Substitutions in a minibinder against a cupin domain-containing protein

The target was a cupin domain-containing protein from Verrucomicrobiota: MSDSIKRFMQAADVKKEQDPWATVEWLSNKELVGAEELLMVRATIAAGRSHPFHTHPTREEIIYVVSGQAEQWVEDEYRILKAGEMVLVPQGDVHGTYNPFDEDVTFLAILSPLDGSEPNIVDVSEQEPWKSLREKQNRPPVE

The starting minibinder was: SSMSPEEKQAEIDRIKAEIAKLVAKARAADKKIDSGNNSEEEQAELKKEAQELEKEIVPLRLRMFQLQKELAQ

The two are predicted to dock like this:
């Protein structure tokens, strides 16, 4: 079957994935909407959980908060992002999304380029400086 | 280390160029993965190649990050 472009993503077509760190909902990729450059997922991280420090070596990423709050890191800086706020993660920059709060956080992750296998991700949370970074900045432990 | 600021910047520039080459190779492998013209065996080999290239990039970015922090001090 040749690829076709469906352009639209409606609730019945959402590809859903349950990961240990989040519920991930696929909104844009080549299979679903014929995307050539843009990957988009909606992710929900439960209170007290996180997507620890990692990198997308060949992709840049926008993280846009839909609801709740995220302690969002890029390299050695962080901000608390609330609904309607975002960060650009330049290609390959180490980042992590932590939820030390008492509500779920839901965000959109938009990545480019789309090419290649999934996941395009390298976990670095167990190597320095990232292993100790949050503790050194007095951030509360998060799973 | 004992590198001068100028030497640190030169090493950062060298690392950036090396990362760009590795990214280009990883993206080329990724395009072949997406082509749909591969056997299962070929697909697995390309995925391994892309993952190895991506992992090679990480220590270079760590080294560059460390040098950038040193220059900012």
């Amino acid at each position: 079957m040749s690829d076709s472009i469906k352009r639209f993503m409606q609730a019945a077509d959402v590809k859903k994935e349950q990961d240990p760190w989040a519920t991930v909902e696929w909104l844009s990729n080549k299979e679903l909407v014929g995307a050539e450059e843009l990957l988009m997922v909606r992710a929900t991280i439960a209170a007290g959980r996180s997507h620890p420090f990692h990198t997308h070596p060949t992709r840049e990423e926008i993280i846009y908060v839909v609801s709740g709050q995220a302690e969002q890191w890029v390299e050695d800086e962080y901000r608390i992002l609330k609904a309607g706020e975002m960060v650009l993660v330049p290609q390959g920059d180490v980042h992590g999304t932590y939820n030390p709060f008492d509500e779920d956080v839901t965000f959109l992750a938009i990545l480019s380029p789309l090419d290649g296998s999934e996941p395009n991700i390298v976990d670095v949370s167990e190597q320095e400086p990232w292993k100790s970074l949050r503790e050194k900045q007095n951030r509360p432990p998060v799973e | 280390s004992s590198m001068s600021p100028e030497e640190k910047q030169a090493e950062i520039d060298r690392i950036k160029a090396e990362i760009a080459k590795l990214v280009a190779k990883a993206r080329a492998a990724d395009k072949k993965i997406d082509s749909g013209n591969n056997s299962e065996e070929e697909q697995a080999e390309l995925k391994k190649e892309a993952q190895e290239l991506e992992k090679e990039i990480v220590p270079l970015r760590l080294r560059m990050f460390q040098l950038q922090k040193e220059l900012a001090q």

All structures and outcomes here were computed, not measured, and real binding may differ.

1. Annotation for R27W with D34L: predicted to reduce affinity. On the binder's first helix, R27 had hydrogen-bonded to target Q91 and the T58 backbone and packed against P113. Binder D34 had bonded to the target's G116 backbone, despite lying near the like-charged D115. The variant could not be placed reliably, perhaps because bulky, greasy side chains suited these polar loops poorly. The starting design remained the incumbent.

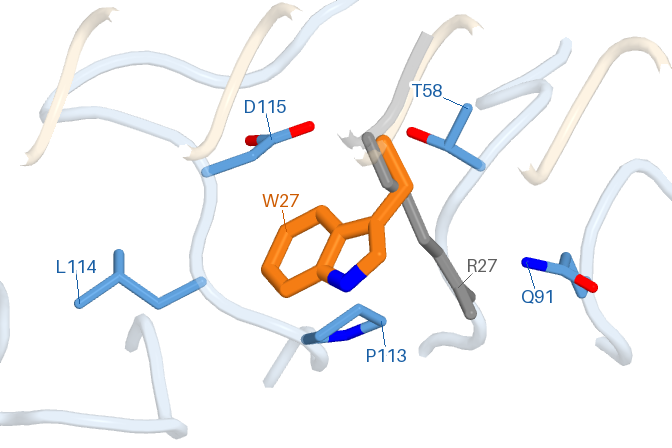
R27W beside target T58, Q91, P113 and D115, with the old side chain gray, the new one orange and target residues blue. In every panel, a dashed line is a polar contact in that particular model; the text goes by what most predictions agree on, which may be fewer bonds.

2. With D34G and R61S, predicted binding suffered. R61, on the binder's second helix, had hydrogen-bonded to the target's Q91 backbone and rested against G92. Serine has much less reach, and glycine removed the side chain at 34 altogether. No dependable binding arrangement emerged, and the pair was dropped.

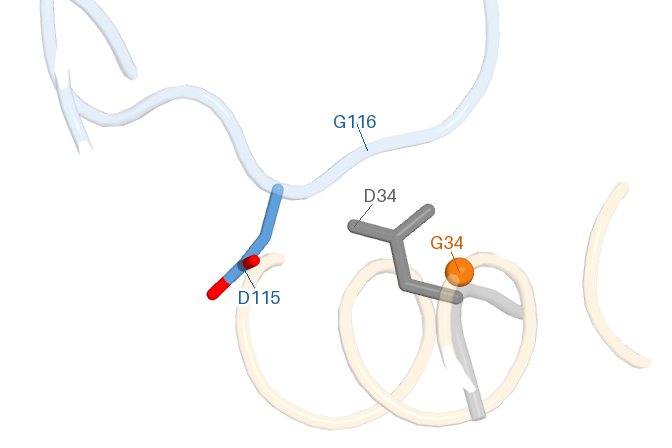
D34G beside target D115 and G116.

3. Next came R61Y with L62M, and modelled binding worsened. Tyrosine removed the charge and flexibility of binder R61, while methionine replaced a leucine that had leaned on target W130. The complex was too uncertain to show which mattered, and neither was kept.

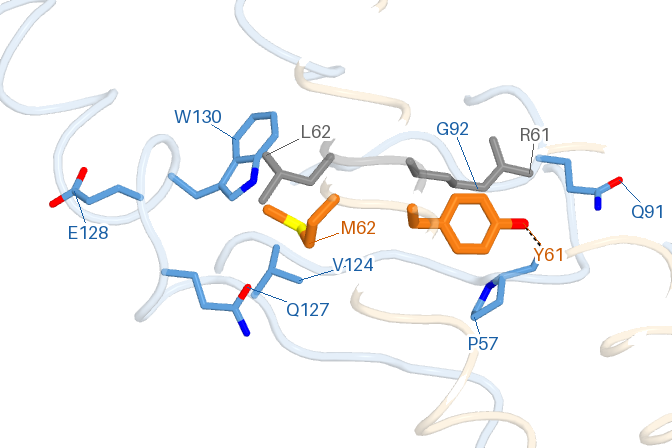
R61Y and L62M near target Q91, G92 and W130.

4. Annotation for D30S with R61S: expected to lower affinity. Binder D30, on the first helix, had lain against target D115 and G116. Again the placement was unreliable and the variant was discarded. Repeated setbacks on replacing binder R61 suggested that it mattered, though it had never been changed alone.

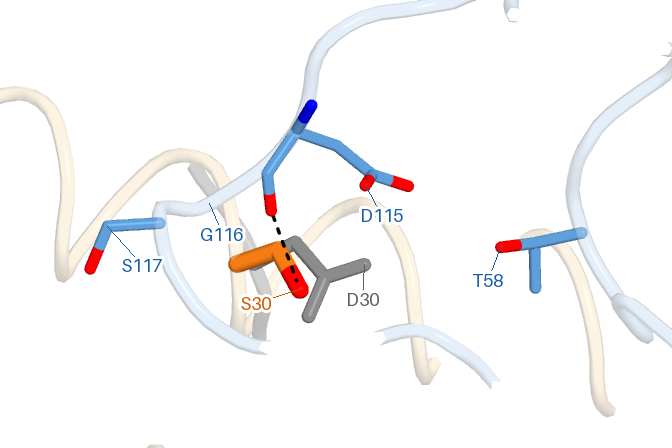
D30S near target T58, D115, G116 and S117.

5. On the matter of K47L with F65L, predicted binding suffered. On the binder's second helix, K47 had only grazed target S117, whereas F65 had packed against E75 and D76. Losing the broad ring was the likelier cause, but no trustworthy complex was available to confirm it. The incumbent stayed.

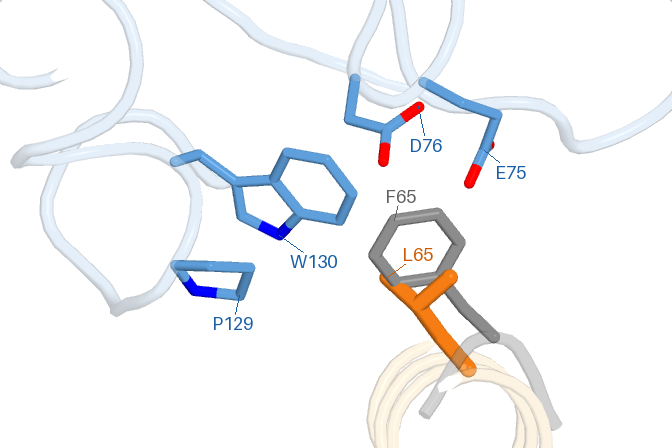
F65L near target E75, D76, P129 and W130.

6. For D30F with Q68K, modelled binding improved. Binder F30 lay against target D115 and G116 as the aspartate had, plausibly offering more surface without a negative charge beside D115. Binder position 68 made no lasting contact before or after. The gain came although binder R27 lost its hydrogen bonds to target T58 and Q91, and binder D34 stopped packing on target D115. The pair became the incumbent, with the credit undivided.

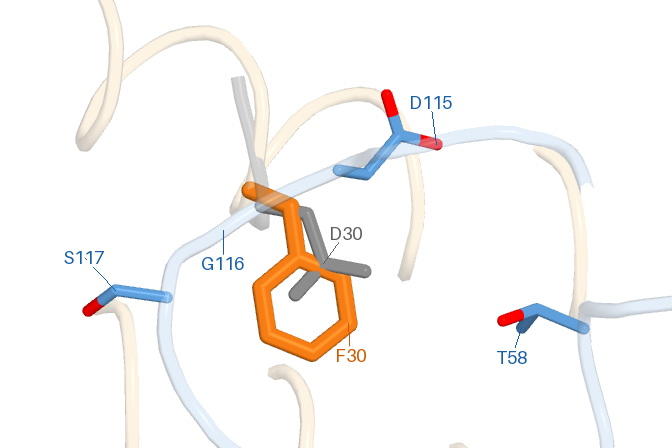
D30F near target T58, D115, G116 and S117.

7. Annotation for R27Q with V58L: predicted to weaken affinity. In the incumbent, binder R27 packed against target P113 and formed a salt bridge with D115. Glutamine traded these for a hydrogen bond to the target's T58 backbone, perhaps a poor return for the lost charge. On the binder's second helix, leucine at 58 touched target V124 where valine had touched V122. Neither was retained.

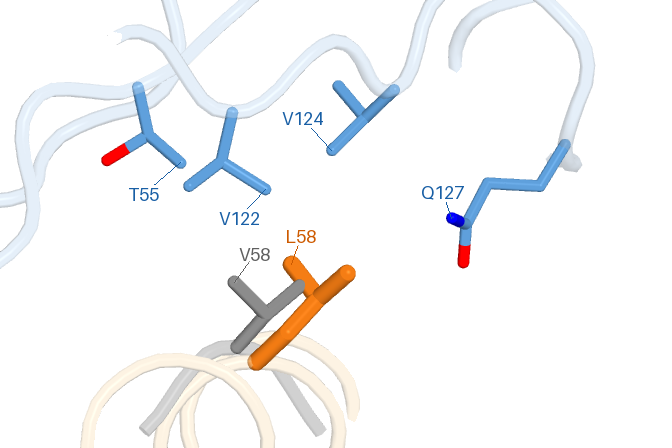
V58L near target V122 and V124.

8. With R27F and F65S, predicted binding suffered greatly. Phenylalanine could not reproduce binder R27's salt bridge to target D115, and serine removed a ring that covered target E75, D76 and P129. Weakening both helices' contacts at once may explain why no credible complex formed. The variant was set aside.

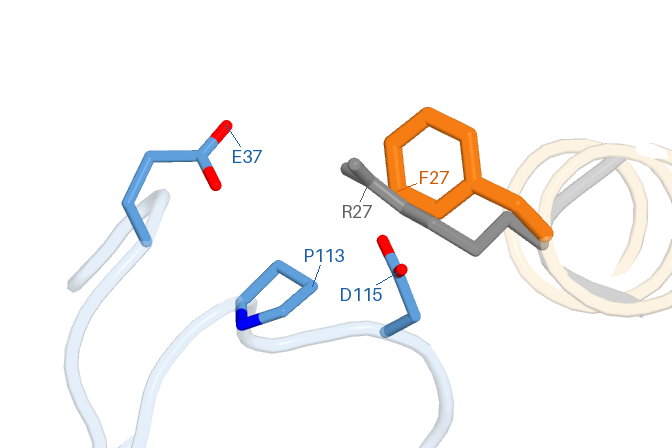
R27F, laid onto the earlier design's pose, near target E37, P113 and D115.

9. The next variant carried K47P and E54P, and computed binding worsened. Binder K47 had formed a salt bridge with target E118, while P47 made no stable contact. Binder P54 kept the glutamate's packing against target P57 but lost N120. Proline lacks a backbone amide hydrogen, so these substitutions may also have strained the second helix. Both were dropped.

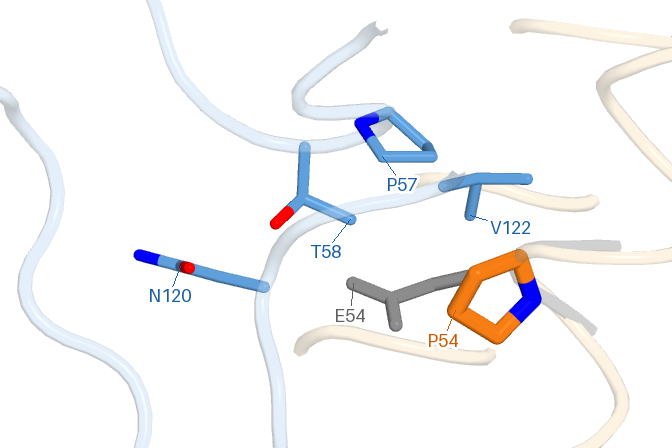
E54P near target P57, T58, N120 and V122.

10. Annotation for R27L with V58I: affinity-reducing in the prediction. Binder L27 packed against target T58 and P113 but could not pair with D115. Binder I58 still touched target V122, while neighbouring binder I57 lost target P57. As with glutamine, the missing charge at 27 was a plausible cause, though position 58 had again changed too. The incumbent stood.

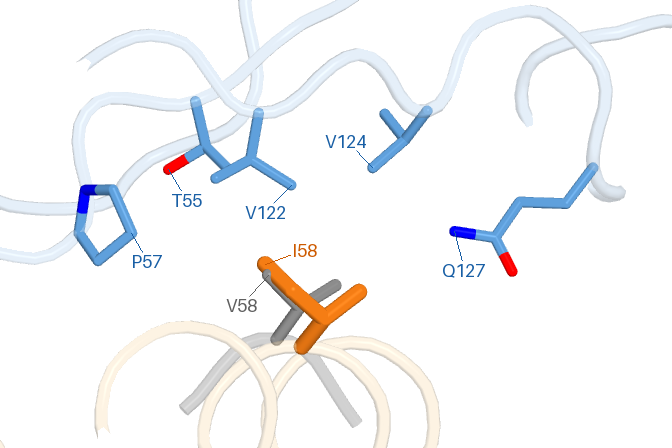
V58I near target P57, V122 and V124.

11. On the matter of A26L with L62A, predicted binding improved greatly. On the binder's first helix, A26 had scarcely reached target T58, whereas leucine packed against both P57 and T58. The smaller binder A62 still touched target W130. Binder R27 regained its bond to the target's T58 backbone, F30 also met T58, and E54 shifted from target P57 to V122. Binder V58 left target V122, and R61 released the target's Q91 backbone. Adding bulk on one helix while trimming the other may have let the binder settle better. Both substitutions entered the incumbent.

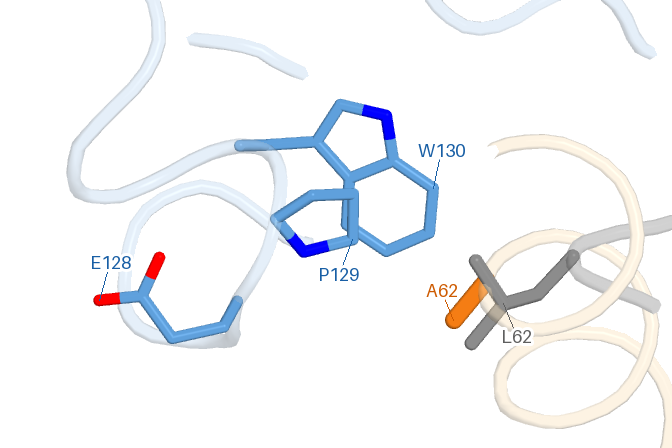
L62A near target E128, P129 and W130.

12. For K25E with R61S, modelled binding worsened sharply. Binder R61 now formed salt bridges with target E75 and D93, bonded to the G92 backbone and packed against G92 and W130. Serine kept only W130, which binder V58 stopped touching. Since binder position 25 had no persistent contact in either form, losing the arginine from this acidic patch was the probable cause. The pair was rejected.

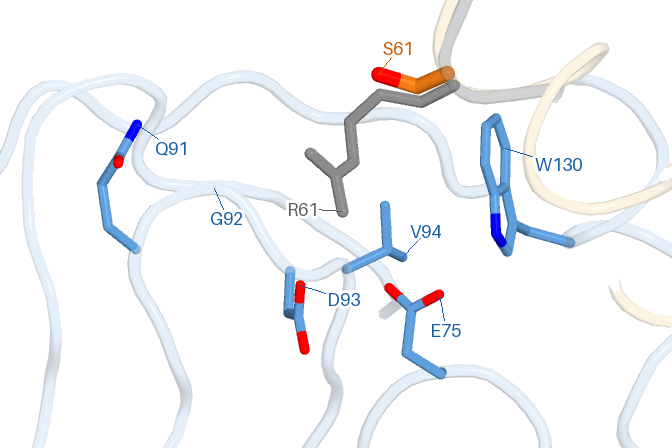
R61S near target E75, G92, D93 and W130.

13. Annotation for L26P with E54D: predicted to reduce affinity severely. Proline replaced the binder leucine covering target P57 and T58 and probably disturbed the first helix. Aspartate shortened the binder side chain that reached target V122. The variant had no reliable placement and went no further.

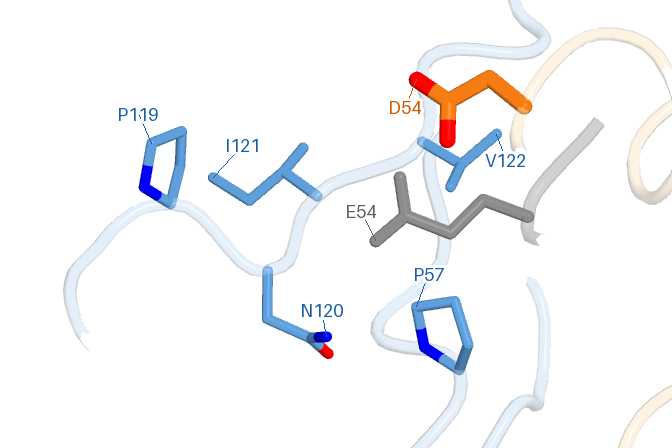
E54D near target P57, N120 and V122.

14. With Q51K and Q66V, predicted binding improved. Both positions lay on the binder's second helix, and neither held a steady contact before or after, so contacts did not explain the gain. Added positive charge might have suited the acidic target, but that was conjecture. This variant became the incumbent.

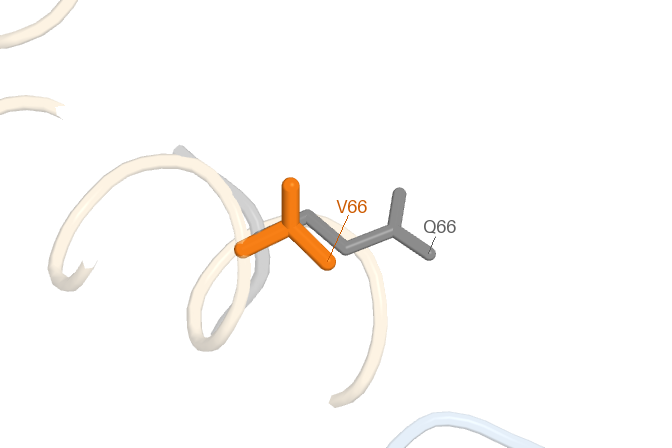
Q66V, with no target residue close enough to be drawn.

15. Then came I19R with M64K, and computed binding worsened markedly. On the first helix, binder R19 gained a hydrogen bond to the target's P57 backbone, which isoleucine had not engaged. Binder R27 switched from the target's T58 backbone to P113 and D115, while binder position 64 stayed out of contact. Replacing hydrophobic residues with charges may have unsettled the binder's own packing. Neither was kept.

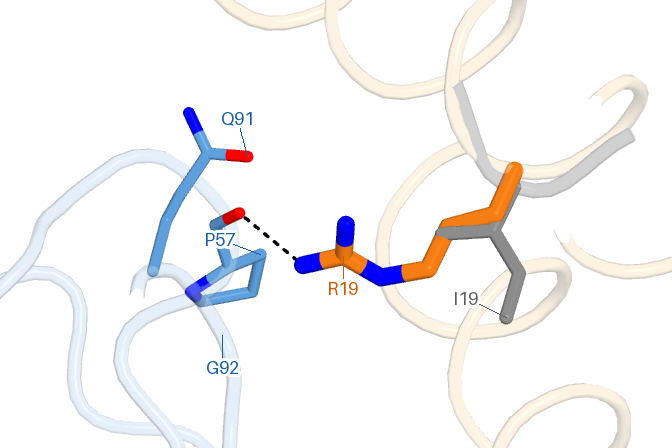
I19R near target P57, Q91 and G92.

16. Annotation for E40G with F65V: a large predicted loss of affinity. Binder F65 had spanned target E75, D76, P129 and L133, but valine reached only P129. Binder D34 also lost its bond to the target's G116 backbone. Binder position 40 had no regular contact, although glycine could have loosened the second helix. As with leucine and serine, shrinking 65 seemed the likelier cause. The incumbent remained.

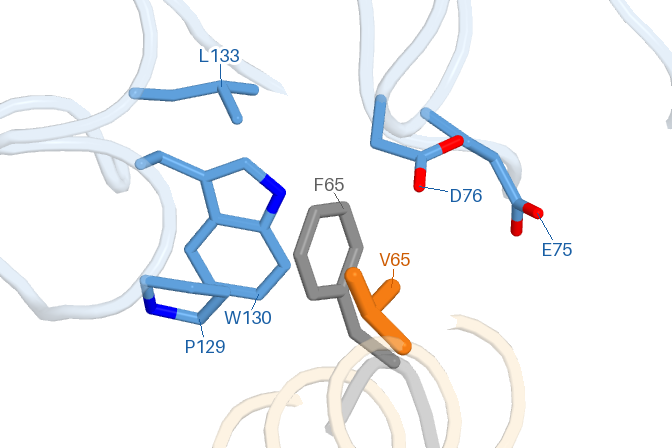
F65V near target E75, D76, P129 and L133.

17. On the matter of I19R with D34G, predicted binding suffered. Binder R19 hydrogen-bonded to target Q91 and the P57 backbone, and binder R27 again left the target's T58 backbone for P113 and D115. Binder G34 lost the aspartate's bond to target G116 and hardly touched it, while binder K31 gained a backbone-to-backbone bond with target D115. The new bonds evidently did not compensate, and the variant was dropped.

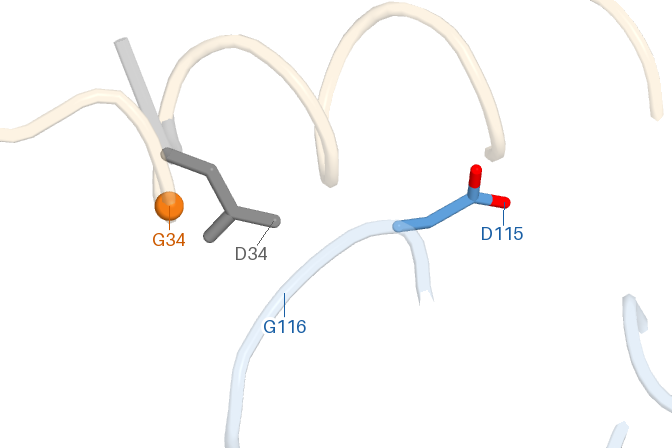
D34G beside target D115 and G116.

The best design was variant 14, carrying A26L, D30F, Q51K, L62A, Q66V and Q68K. Its interface was modelled with confidence, and its predicted binding was far better than at the start.

Its sequence was: SSMSPEEKQAEIDRIKAEIAKLVAKLRAAFKKIDSGNNSEEEQAELKKEAKELEKEIVPLRARMFVLKKELAQ

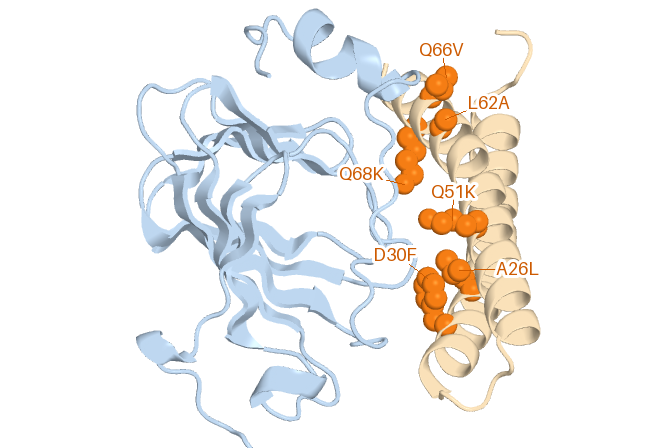
The final complex, with the target pale blue, the binder pale orange and side chains that differ from the start as orange spheres.

On the binder's first helix, the predictions favored hydrophobic cover for target P57 and T58: V23, leucine at 26 and phenylalanine at 30, whose ring also reached target D115 and N120. Beside these, they favored binder R27 and D34, bonding to the target backbone at T58 and G116 respectively.

On the second helix, they favored a long, positive arginine at 61 for target E75 and D93, and a broad ring at 65 across target E75, D76, P129 and L133. A small alanine at 62 suited target W130. Binder E54 and V58 rested on target V122 and V124, and binder K69 paired with target D76.

The predictions disfavored replacing the binder's R27, R61 or D34, shrinking F65, putting proline within the helices, and placing arginine at 19 despite its added hydrogen bonding. Because every substitution was made with a partner, these preferences remained inferences from pairs.